# Nanobody substitutions against a RelE/ParE family toxin

The target is a type II toxin-antitoxin system RelE/ParE family toxin from *Brevundimonas*.

Target sequence: MSSKPIRQRPAAIDDHDAVVDYYLEQSGNGLATRFSAALKDAFERIGCNPGVGSRLVGDHCGLPGLRTWPVSGFPYLVCYFDTSDYIDVLRILHGARDLDALLADPPEGMDQA

Starting nanobody (VHH), numbered sequentially rather than by an antibody scheme: EVQLVESGGGVVQPGRSLRLSCAASGFTFRIYVDHWVRQAPGKGLEWIGNINRRGNINYNPSLKSLVTISRDDSTNTLYLQMNSLRAEDTAIYYCAREYLLISPDWISYETSWGKGTLVTVSS

Structure prediction before any mutation:
């Protein structure tokens, strides 16, 4: 099964680290490990089928082409663009608290066309 | 829970126009998009277009010249205007709302469908 490589922007790497730190502090290794495994599964799903993510959030925020896909069992979304050569993961955001961050601080520095 | 009820279907002569309505009730949180979709007899679902909460509209390119989508926010009602109807436009027409369902422990994308309204284009 072919898949498109996943590349995380620095902010997405920071998001992942922050979520892991949060779960380690709240409940130790168990929940943090399950989050990282669920995130890996989400990346695999997106890599195999880049169209799986919904455009709902991107269209709402005025970010054409942005897709989001849930981290299964957690209230987080992988926010990404499907480029010709790779999956460009911008952020890993909490669905209740962080989506307005896309409206207030749009992504910078990447050619999305 | 979101509920959607289509209306305005019926028998119409070829070449005529018809406007369908979709009344939405129940509350969808912050972010959603409303779709129009049809299913002709013996065929799969065909997406017609959508309108998001902010009012931005997208159409199936093959149908764009034939249809107009609009929404009246004061009545929470979607409309599908269809012009120059042909026999191949005979179908059950559905509206659907796609939205985020957010809980403290998980998040998912959900879609609620209406029951549909039948449009028959016949002389």
């Amino acid at each position: 099964m072919s898949s498109k490589p996943i590349r995380q922007r620095p902010a997405a790497i920071d998001d992942h680290d922050a979520v892991v730190d949060y779960y380690l502090e709240q409940s130790g290794n168990g929940l943090a490990t399950r989050f990282s495994a669920a995130l890996k599964d989400a990346f695999e799903r997106i890599g195999c089928n880049p169209g799986v993510g919904s455009r709902l959030v991107g269209d709402h925020c005025g970010l054409p082409g942005l897709r989001t896909w849930p981290v299964s069992g957690f209230p987080y979304l992988v926010c990404y663009f499907d480029t010709s050569d790779y999956i460009d993961v911008l952020r890993i955001l909490h669905g209740a608290r962080d989506l307005d961050a896309l409206l207030a601080d749009p992504p910078e520095g990447m050619d999305q066309a | 829970e979101v509920q959607l009820v289509e209306s305005g279907g019926g028998v119409v002569q070829p070449g005529r126009s018809l406007r369908l309505s979709c009344a939405a009730s129940g509350f969808t949180f912050r972010i959603y998009v409303d779709h129009w979709v049809r299913q002709a007899p013996g065929k799969g679902l065909e997406w017609i277009g959508n309108i998001n909460r902010r009012g931005n509209i997208n159409y199936n390119p093959s149908l764009k010249s034939l249809v107009t989508i609009s929404r009246d926010d004061s009545t929470n009602t979607l409309y599908l205007q269809m012009n120059s109807l042909r026999a191949e436009d005979t179908a059950i027409y559905y509206c659907a709302r796609e939205y985020l369902l957010i809980s403290p422990d998980w998040i998912s994308y959900e879609t609620s469908w209406g029951k549909g309204t039948l449009v028959t284009v016949s002389s």

All structures and binding outcomes here are computed predictions, and none comes from an experiment.

## 1. W106I

Binder Trp106, in CDR3, only grazes target Gly73, Phe74 and Pro75. Versus the starting design, which is the first parent sequence, the W106I mutant is predicted to be a much weaker binder.

The mutant has no reliable docked structure, so its contacts cannot be read. Such light contact hardly explains the loss, and the indole may instead support the shape of CDR3. Trp106 stays.

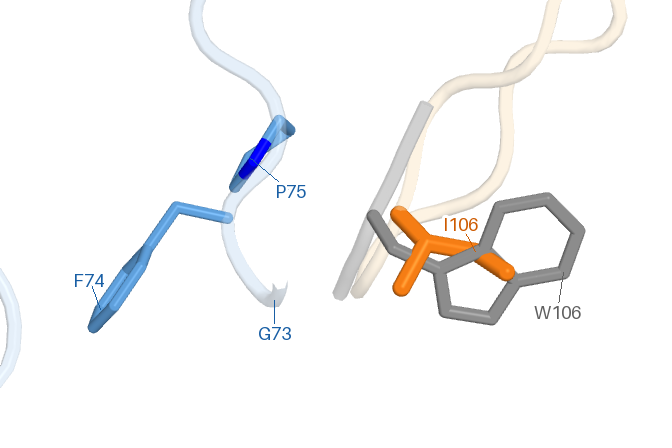
W106I beside target Gly73, Phe74 and Pro75, with the old side chain gray, the new one orange and target residues blue. The close-ups each come from a single predicted structure, whose polar contacts are dashed; a bond that most other predictions lack is treated as absent in the text.

## 2. V33L

Binder Val33, in CDR1, rests against target Leu56. As I read the prediction, V33L is a non-event for binding.

Leucine meets the same target residue, which suggests room for an extra carbon but no reward for it. The parent sequence keeps Val33.

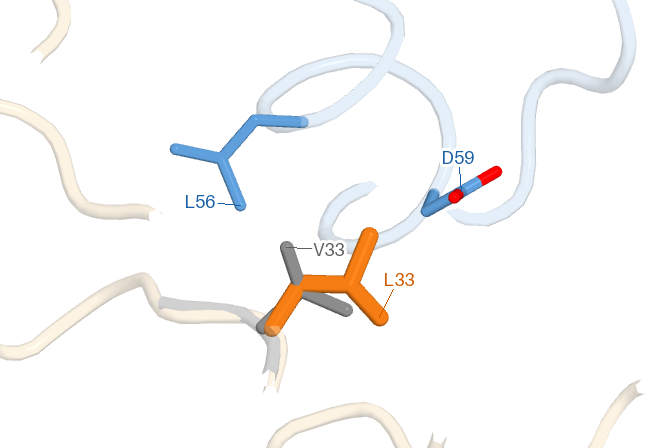
V33L with target Leu56 and Asp59.

## 3. Y109H

Binder Tyr109, in CDR3, lies against target Ser54, Leu56, Thr68, Pro70 and Leu77 and hydrogen-bonds to Thr68. Judged against the parent sequence, the Y109H mutant's modelled hold on the target is firmer.

Histidine keeps these contacts except Leu77. Elsewhere, binder Ile31 reaches target Leu99, binder Asn50 hydrogen-bonds to target Asp59, and binder Asn52 bonds to the backbone of target His60. Binder Arg30 loses its salt bridge to target Asp100, and binder Arg54 leaves His60. The smaller ring may let the nanobody settle so that its CDR2 asparagines engage. Y109H is carried forward.

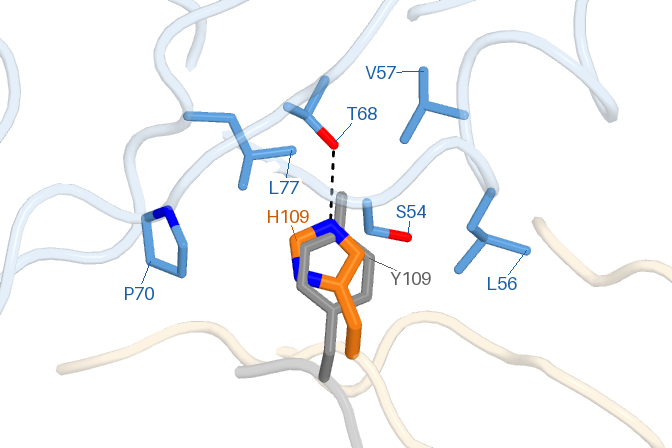
Y109H among target Ser54, Leu56, Thr68, Pro70 and Leu77.

## 4. L100I

Binder Leu100, in CDR3, makes hydrophobic contact with target Leu56 and Leu77. With the parent sequence as the baseline, L100I sharply lowers predicted affinity.

No dependable binding mode emerges. The two side chains are isomers, so shape is the likely cause: branching next to the backbone may distort the loop or fit poorly against the target leucines. Leu100 is retained.

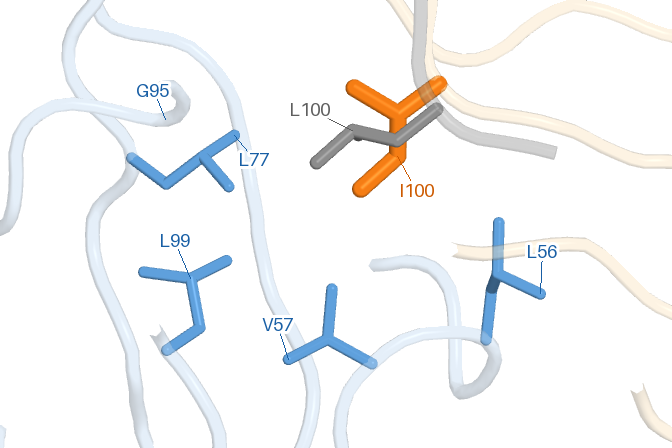
L100I with target Leu56, Val57, Leu77, Gly95 and Leu99.

## 5. W106T

Binder Trp106 now brushes target Phe74 and Pro75. With W106T on the binder, predicted binding is down versus the parent sequence.

Threonine lightly touches target Gly73, Phe74 and Pro75, while binder Arg54 loses contact with target Asp100. The local contacts change little, so the cost may lie in removing a large ring that braces the loop. The substitution is dropped.

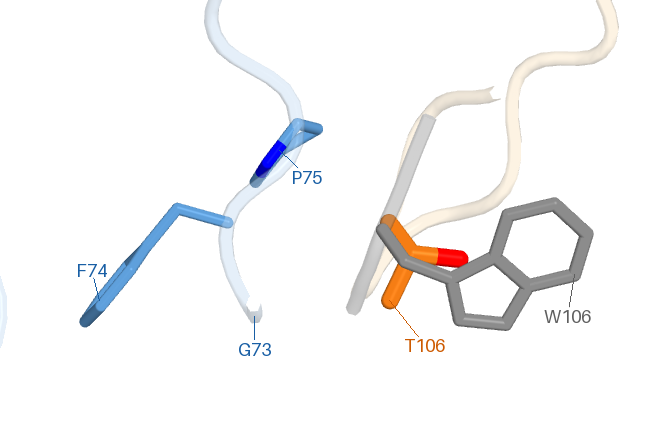
W106T next to target Gly73, Phe74 and Pro75.

## 6. N52K

Binder Asn52, in CDR2, hydrogen-bonds to the backbone of target Asp59 and His60 and leans on His60. N52K is expected to render the binder less potent at binding than the parent sequence.

Lysine touches Asp59 without forming a salt bridge, and the backbone bonds disappear. Binder Ile31, Asn50 and Arg54 lose target Leu99, Asp59 and Asp100 respectively, although binder Arg30 regains its bridge to Asp100. A short amide probably matches this helical backbone better than a long cation does. Asn52 stays.

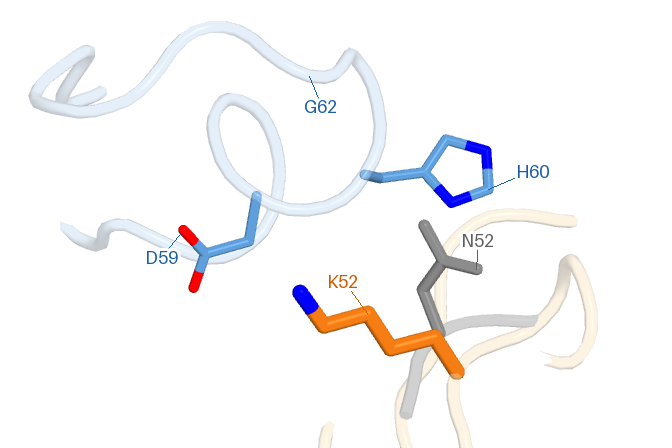
N52K with target Asp59, His60 and Gly62.

## 7. D105H

Binder Asp105, in CDR3, shares a main-chain hydrogen bond with target Phe74. Versus the parent sequence, the D105H mutant is predicted to be about an equally good binder.

Histidine preserves the bond. Both partners use backbone atoms, which likely explains why the side chain's charge and shape matter little. The parent sequence is unchanged.

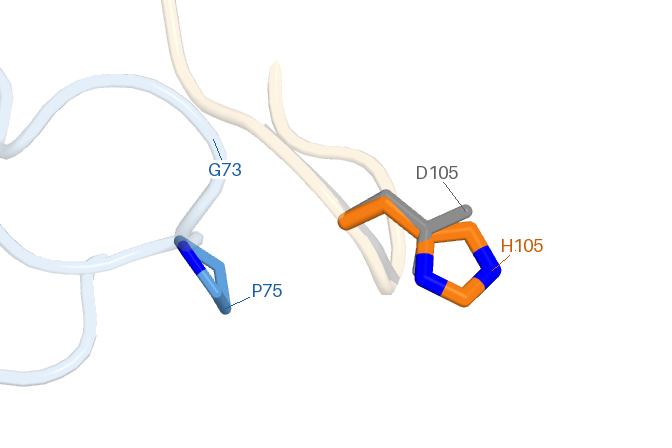
D105H near target Gly73 and Pro75.

## 8. Y32P

Binder Tyr32, in CDR1, has only glancing contact with target Leu56 and His60. The way I see the prediction, Y32P is a large loss for binding.

The mutant cannot be placed on the target with confidence. Proline removes the aromatic ring and backbone NH and restricts the chain, which may displace the neighbouring binder residues Ile31 and Val33 from the target. Tyr32 is kept.

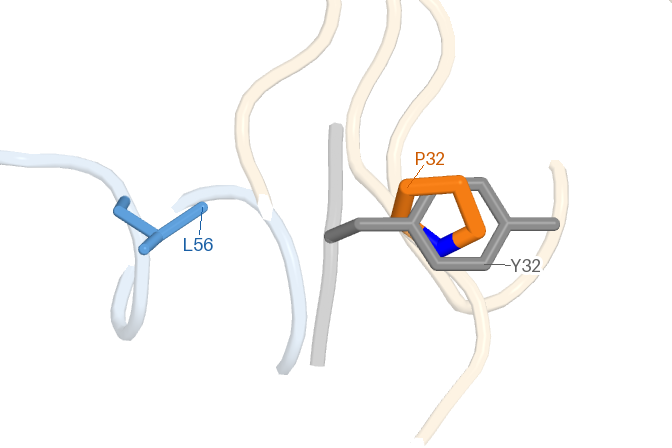
Y32P laid onto the parent's pose, with target Leu56.

## 9. I107V

Binder Ile107, in CDR3, sits on the hydrophobic patch of target Pro70, Pro75 and Leu77. Judged against the parent sequence, the I107V mutant's computed hold is firmer.

Valine contacts target Pro75, Tyr76 and Leu77. Binder Arg54 trades its contact with target Asp100 for a hydrogen bond to the backbone of target His60. Trimming a carbon while keeping a branched hydrophobe may seat the loop more snugly. I107V joins Y109H in the parent sequence.

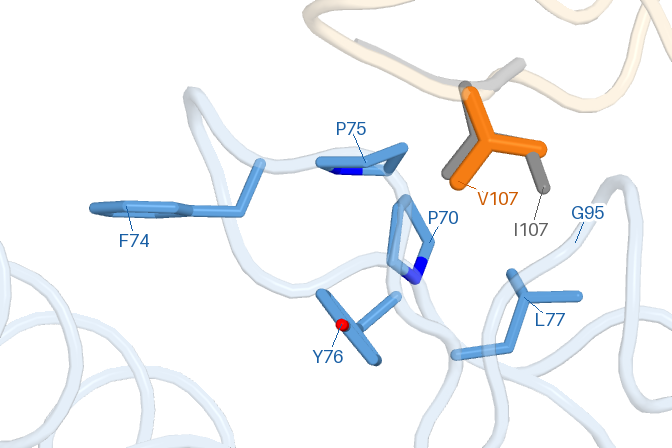
I107V among target Pro70, Pro75, Tyr76 and Leu77.

## 10. W106I

Binder Trp106, now beside Val107, still skims target Phe74 and Pro75. With this parent sequence as the baseline, W106I greatly lowers predicted affinity.

Isoleucine makes the same faint contacts, but binder Asp105 loses its main-chain bond to Phe74, and binder Val33 and Asn50 both lose target Asp59. This fits the idea that tryptophan positions the surrounding loop. Trp106 remains.

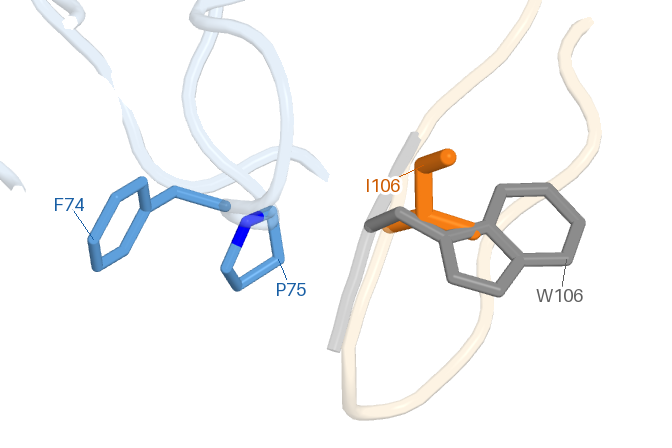
W106I with target Phe74 and Pro75.

## 11. H109F

Binder His109 touches target Ser54, Leu56 and Thr68 and hydrogen-bonds to Thr68. With H109F on the binder, computed binding is down versus the parent sequence.

Phenylalanine also reaches target Val57, Pro70 and Leu77, but its ring cannot make the hydrogen bond. Binder Val33 and Asn50 lose target Asp59, and binder Leu100 loses target Leu56, while binder Arg30 bridges to target Asp100 and binder Arg54 leans on target His60. Wider hydrophobic contact apparently does not repay the lost interactions. His109 stays.

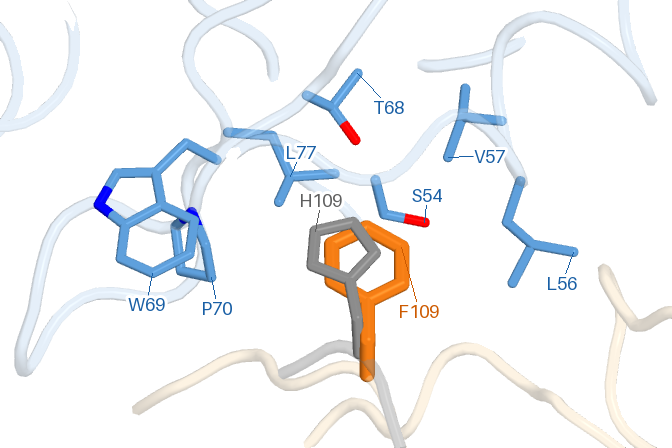
H109F among target Ser54, Leu56, Val57, Thr68, Pro70 and Leu77.

## 12. W106S

Binder Trp106 lies at the edge of target Phe74 and Pro75. W106S is expected to leave the binder far less potent at binding than the parent sequence.

Serine grazes the same residues, and binder Arg30 gains the salt bridge to target Asp100. These contacts do not explain the drop, though a small polar residue may leave CDR3 too mobile. The substitution is not kept.

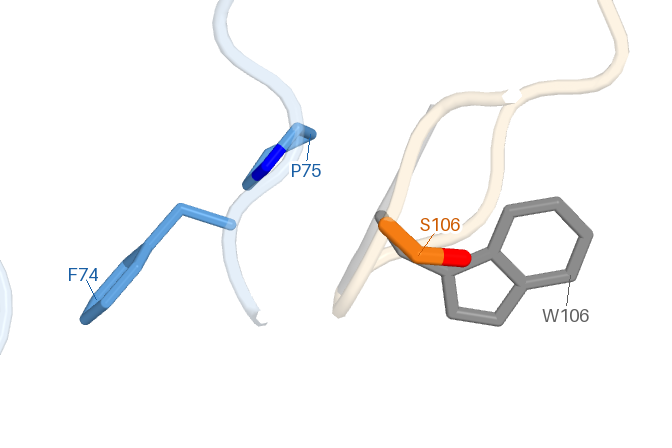
W106S beside target Phe74 and Pro75.

## 13. E98T

Binder Glu98, in CDR3, hydrogen-bonds to target Ser54 and lies along target Leu56. Versus the parent sequence, the E98T mutant is predicted to be by far the weaker binder.

The modelled complex is too uncertain to interpret. Threonine is probably too short to reach Ser54 as glutamate does, and the lost charge may also matter. Glu98 is retained.

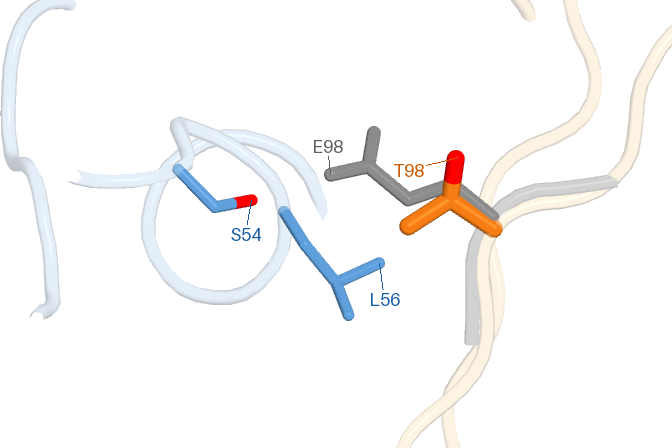
E98T laid onto the parent's pose, with target Ser54 and Leu56.

## 14. I57T

Binder Ile57, in CDR2, makes no persistent contact with the target. As I read the prediction, I57T is a large gain for binding.

Threonine makes none either, so contacts do not account for the result. A smaller, polar side chain might suit the local surface or favor a useful CDR2 conformation. I57T is carried forward with Y109H and I107V.

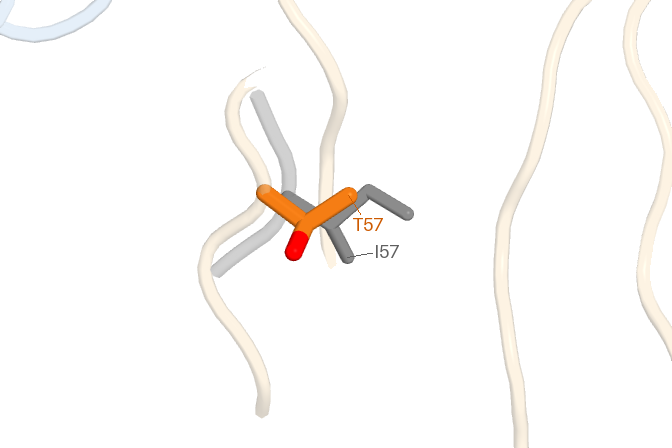
I57T, with no target residue close enough to be drawn.

## 15. R53Y

Binder Arg53, in CDR2, just reaches target His60. Judged against the parent sequence, the R53Y mutant's modelled hold is much looser.

Tyrosine presses more fully against His60, but binder Asn52 loses its bond to that residue's backbone, and binder Asn50 loses its bond to target Asp59. Binder Arg30 switches from the backbone of target Arg97 to a salt bridge with target Asp100. The ring may gain its contact by pushing the asparagines out of position. Arg53 stays.

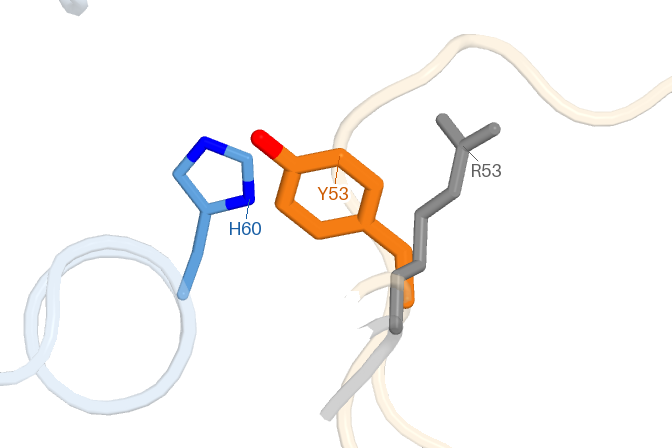
R53Y next to target His60.

## 16. R30S

Binder Arg30, in CDR1, hydrogen-bonds to the backbone of target Arg97. R30S keeps predicted affinity at about the baseline of the parent sequence.

Serine gives up that bond and only brushes target His60. The flexible arginine, whose partner varies between mutants, seems to contribute little. The parent sequence is unchanged.

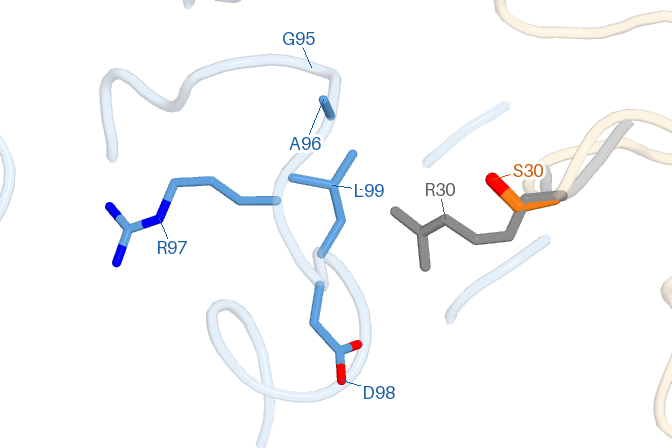
R30S with target Gly95, Ala96, Arg97, Asp98 and Leu99.

## 17. H109Y

Binder His109 contacts target Ser54, Leu56, Thr68 and Pro70 and hydrogen-bonds to Thr68. With H109Y restoring the starting residue, predicted binding is far down versus the parent sequence.

Tyrosine keeps all these contacts, and the differences lie elsewhere. Binder Ile31 loses target Leu99, binder Arg54 loses its bond to the backbone of target Cys61, and binder Arg30 moves from target Arg97 to a salt bridge with Asp100. As with phenylalanine, the larger ring may shift how CDR1 and CDR2 meet the target. His109 is kept.

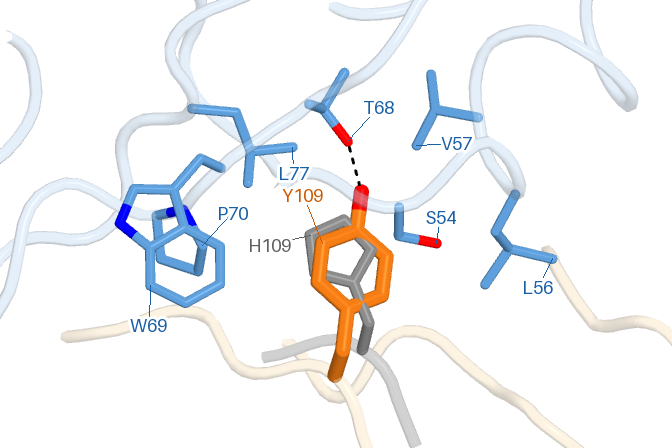
H109Y among target Ser54, Leu56, Thr68, Pro70 and Leu77.

## 18. W106M

Binder Trp106 remains in marginal contact with target Phe74 and Pro75. W106M is expected to render the binder less potent at binding than the parent sequence.

Methionine touches the same residues just as lightly. Binder Arg54 loses its salt bridge to target Asp100, and binder Arg30 leaves target Arg97 to pair with Asp100. Hydrophobic and polar replacements both fall short here, which suggests that the broad, rigid indole itself matters. Trp106 stays.

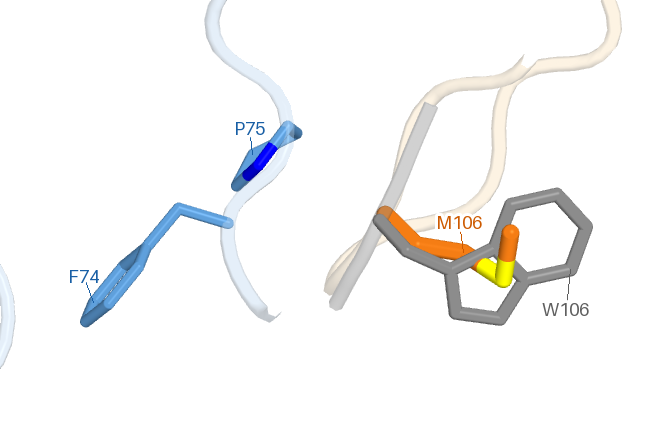
W106M beside target Phe74 and Pro75.

## The final design

The best design carries I57T, I107V and Y109H. It is predicted to bind far better than the start, and its interface is modelled with confidence.

Final sequence: EVQLVESGGGVVQPGRSLRLSCAASGFTFRIYVDHWVRQAPGKGLEWIGNINRRGNTNYNPSLKSLVTISRDDSTNTLYLQMNSLRAEDTAIYYCAREYLLISPDWVSHETSWGKGTLVTVSS

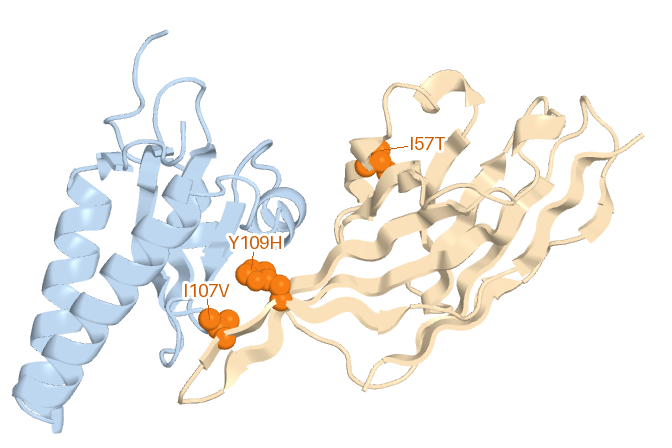
The whole final complex, with the target pale blue, the binder pale orange and side chains that differ from the start as orange spheres.

## What this target wants from a binder

The predictions favor closely fitted side chains around target Leu56 and Leu77. Binder Ile31, Val33, Glu98, Leu100 and His109 surround Leu56, while Leu100 and Val107 cover Leu77, and binder Ile102 rests on target Gly95 and Ala96. In the binder, valine is preferred to isoleucine at 107, and leucine to isoleucine at 100. Position 109 favors a compact ring that can hydrogen-bond to target Thr68.

They also favor polar groups with suitable reach: binder Glu98 for target Ser54, and binder Asn50 and Asn52 for target Asp59 and His60. Binder Arg54 adds bonds to the backbone of target His60 and Cys61 and a salt bridge to target Asp100. Binder position 105 holds target Phe74 through the backbone and tolerates histidine. V33L and R30S are likewise about neutral.

Binder residues with little or no target contact also matter. Trp106 outranks every replacement tried, and threonine is strongly preferred to isoleucine at 57.

The predictions argue against proline at binder position 32, lysine at 52, tyrosine at 53, threonine at 98, and tyrosine or phenylalanine at 109. An added contact is a poor guide on its own: the salt bridge from binder Arg30 to target Asp100 recurs in lower-ranked designs. The favored designs keep the CDR3 packing and the CDR2 hydrogen bonds together.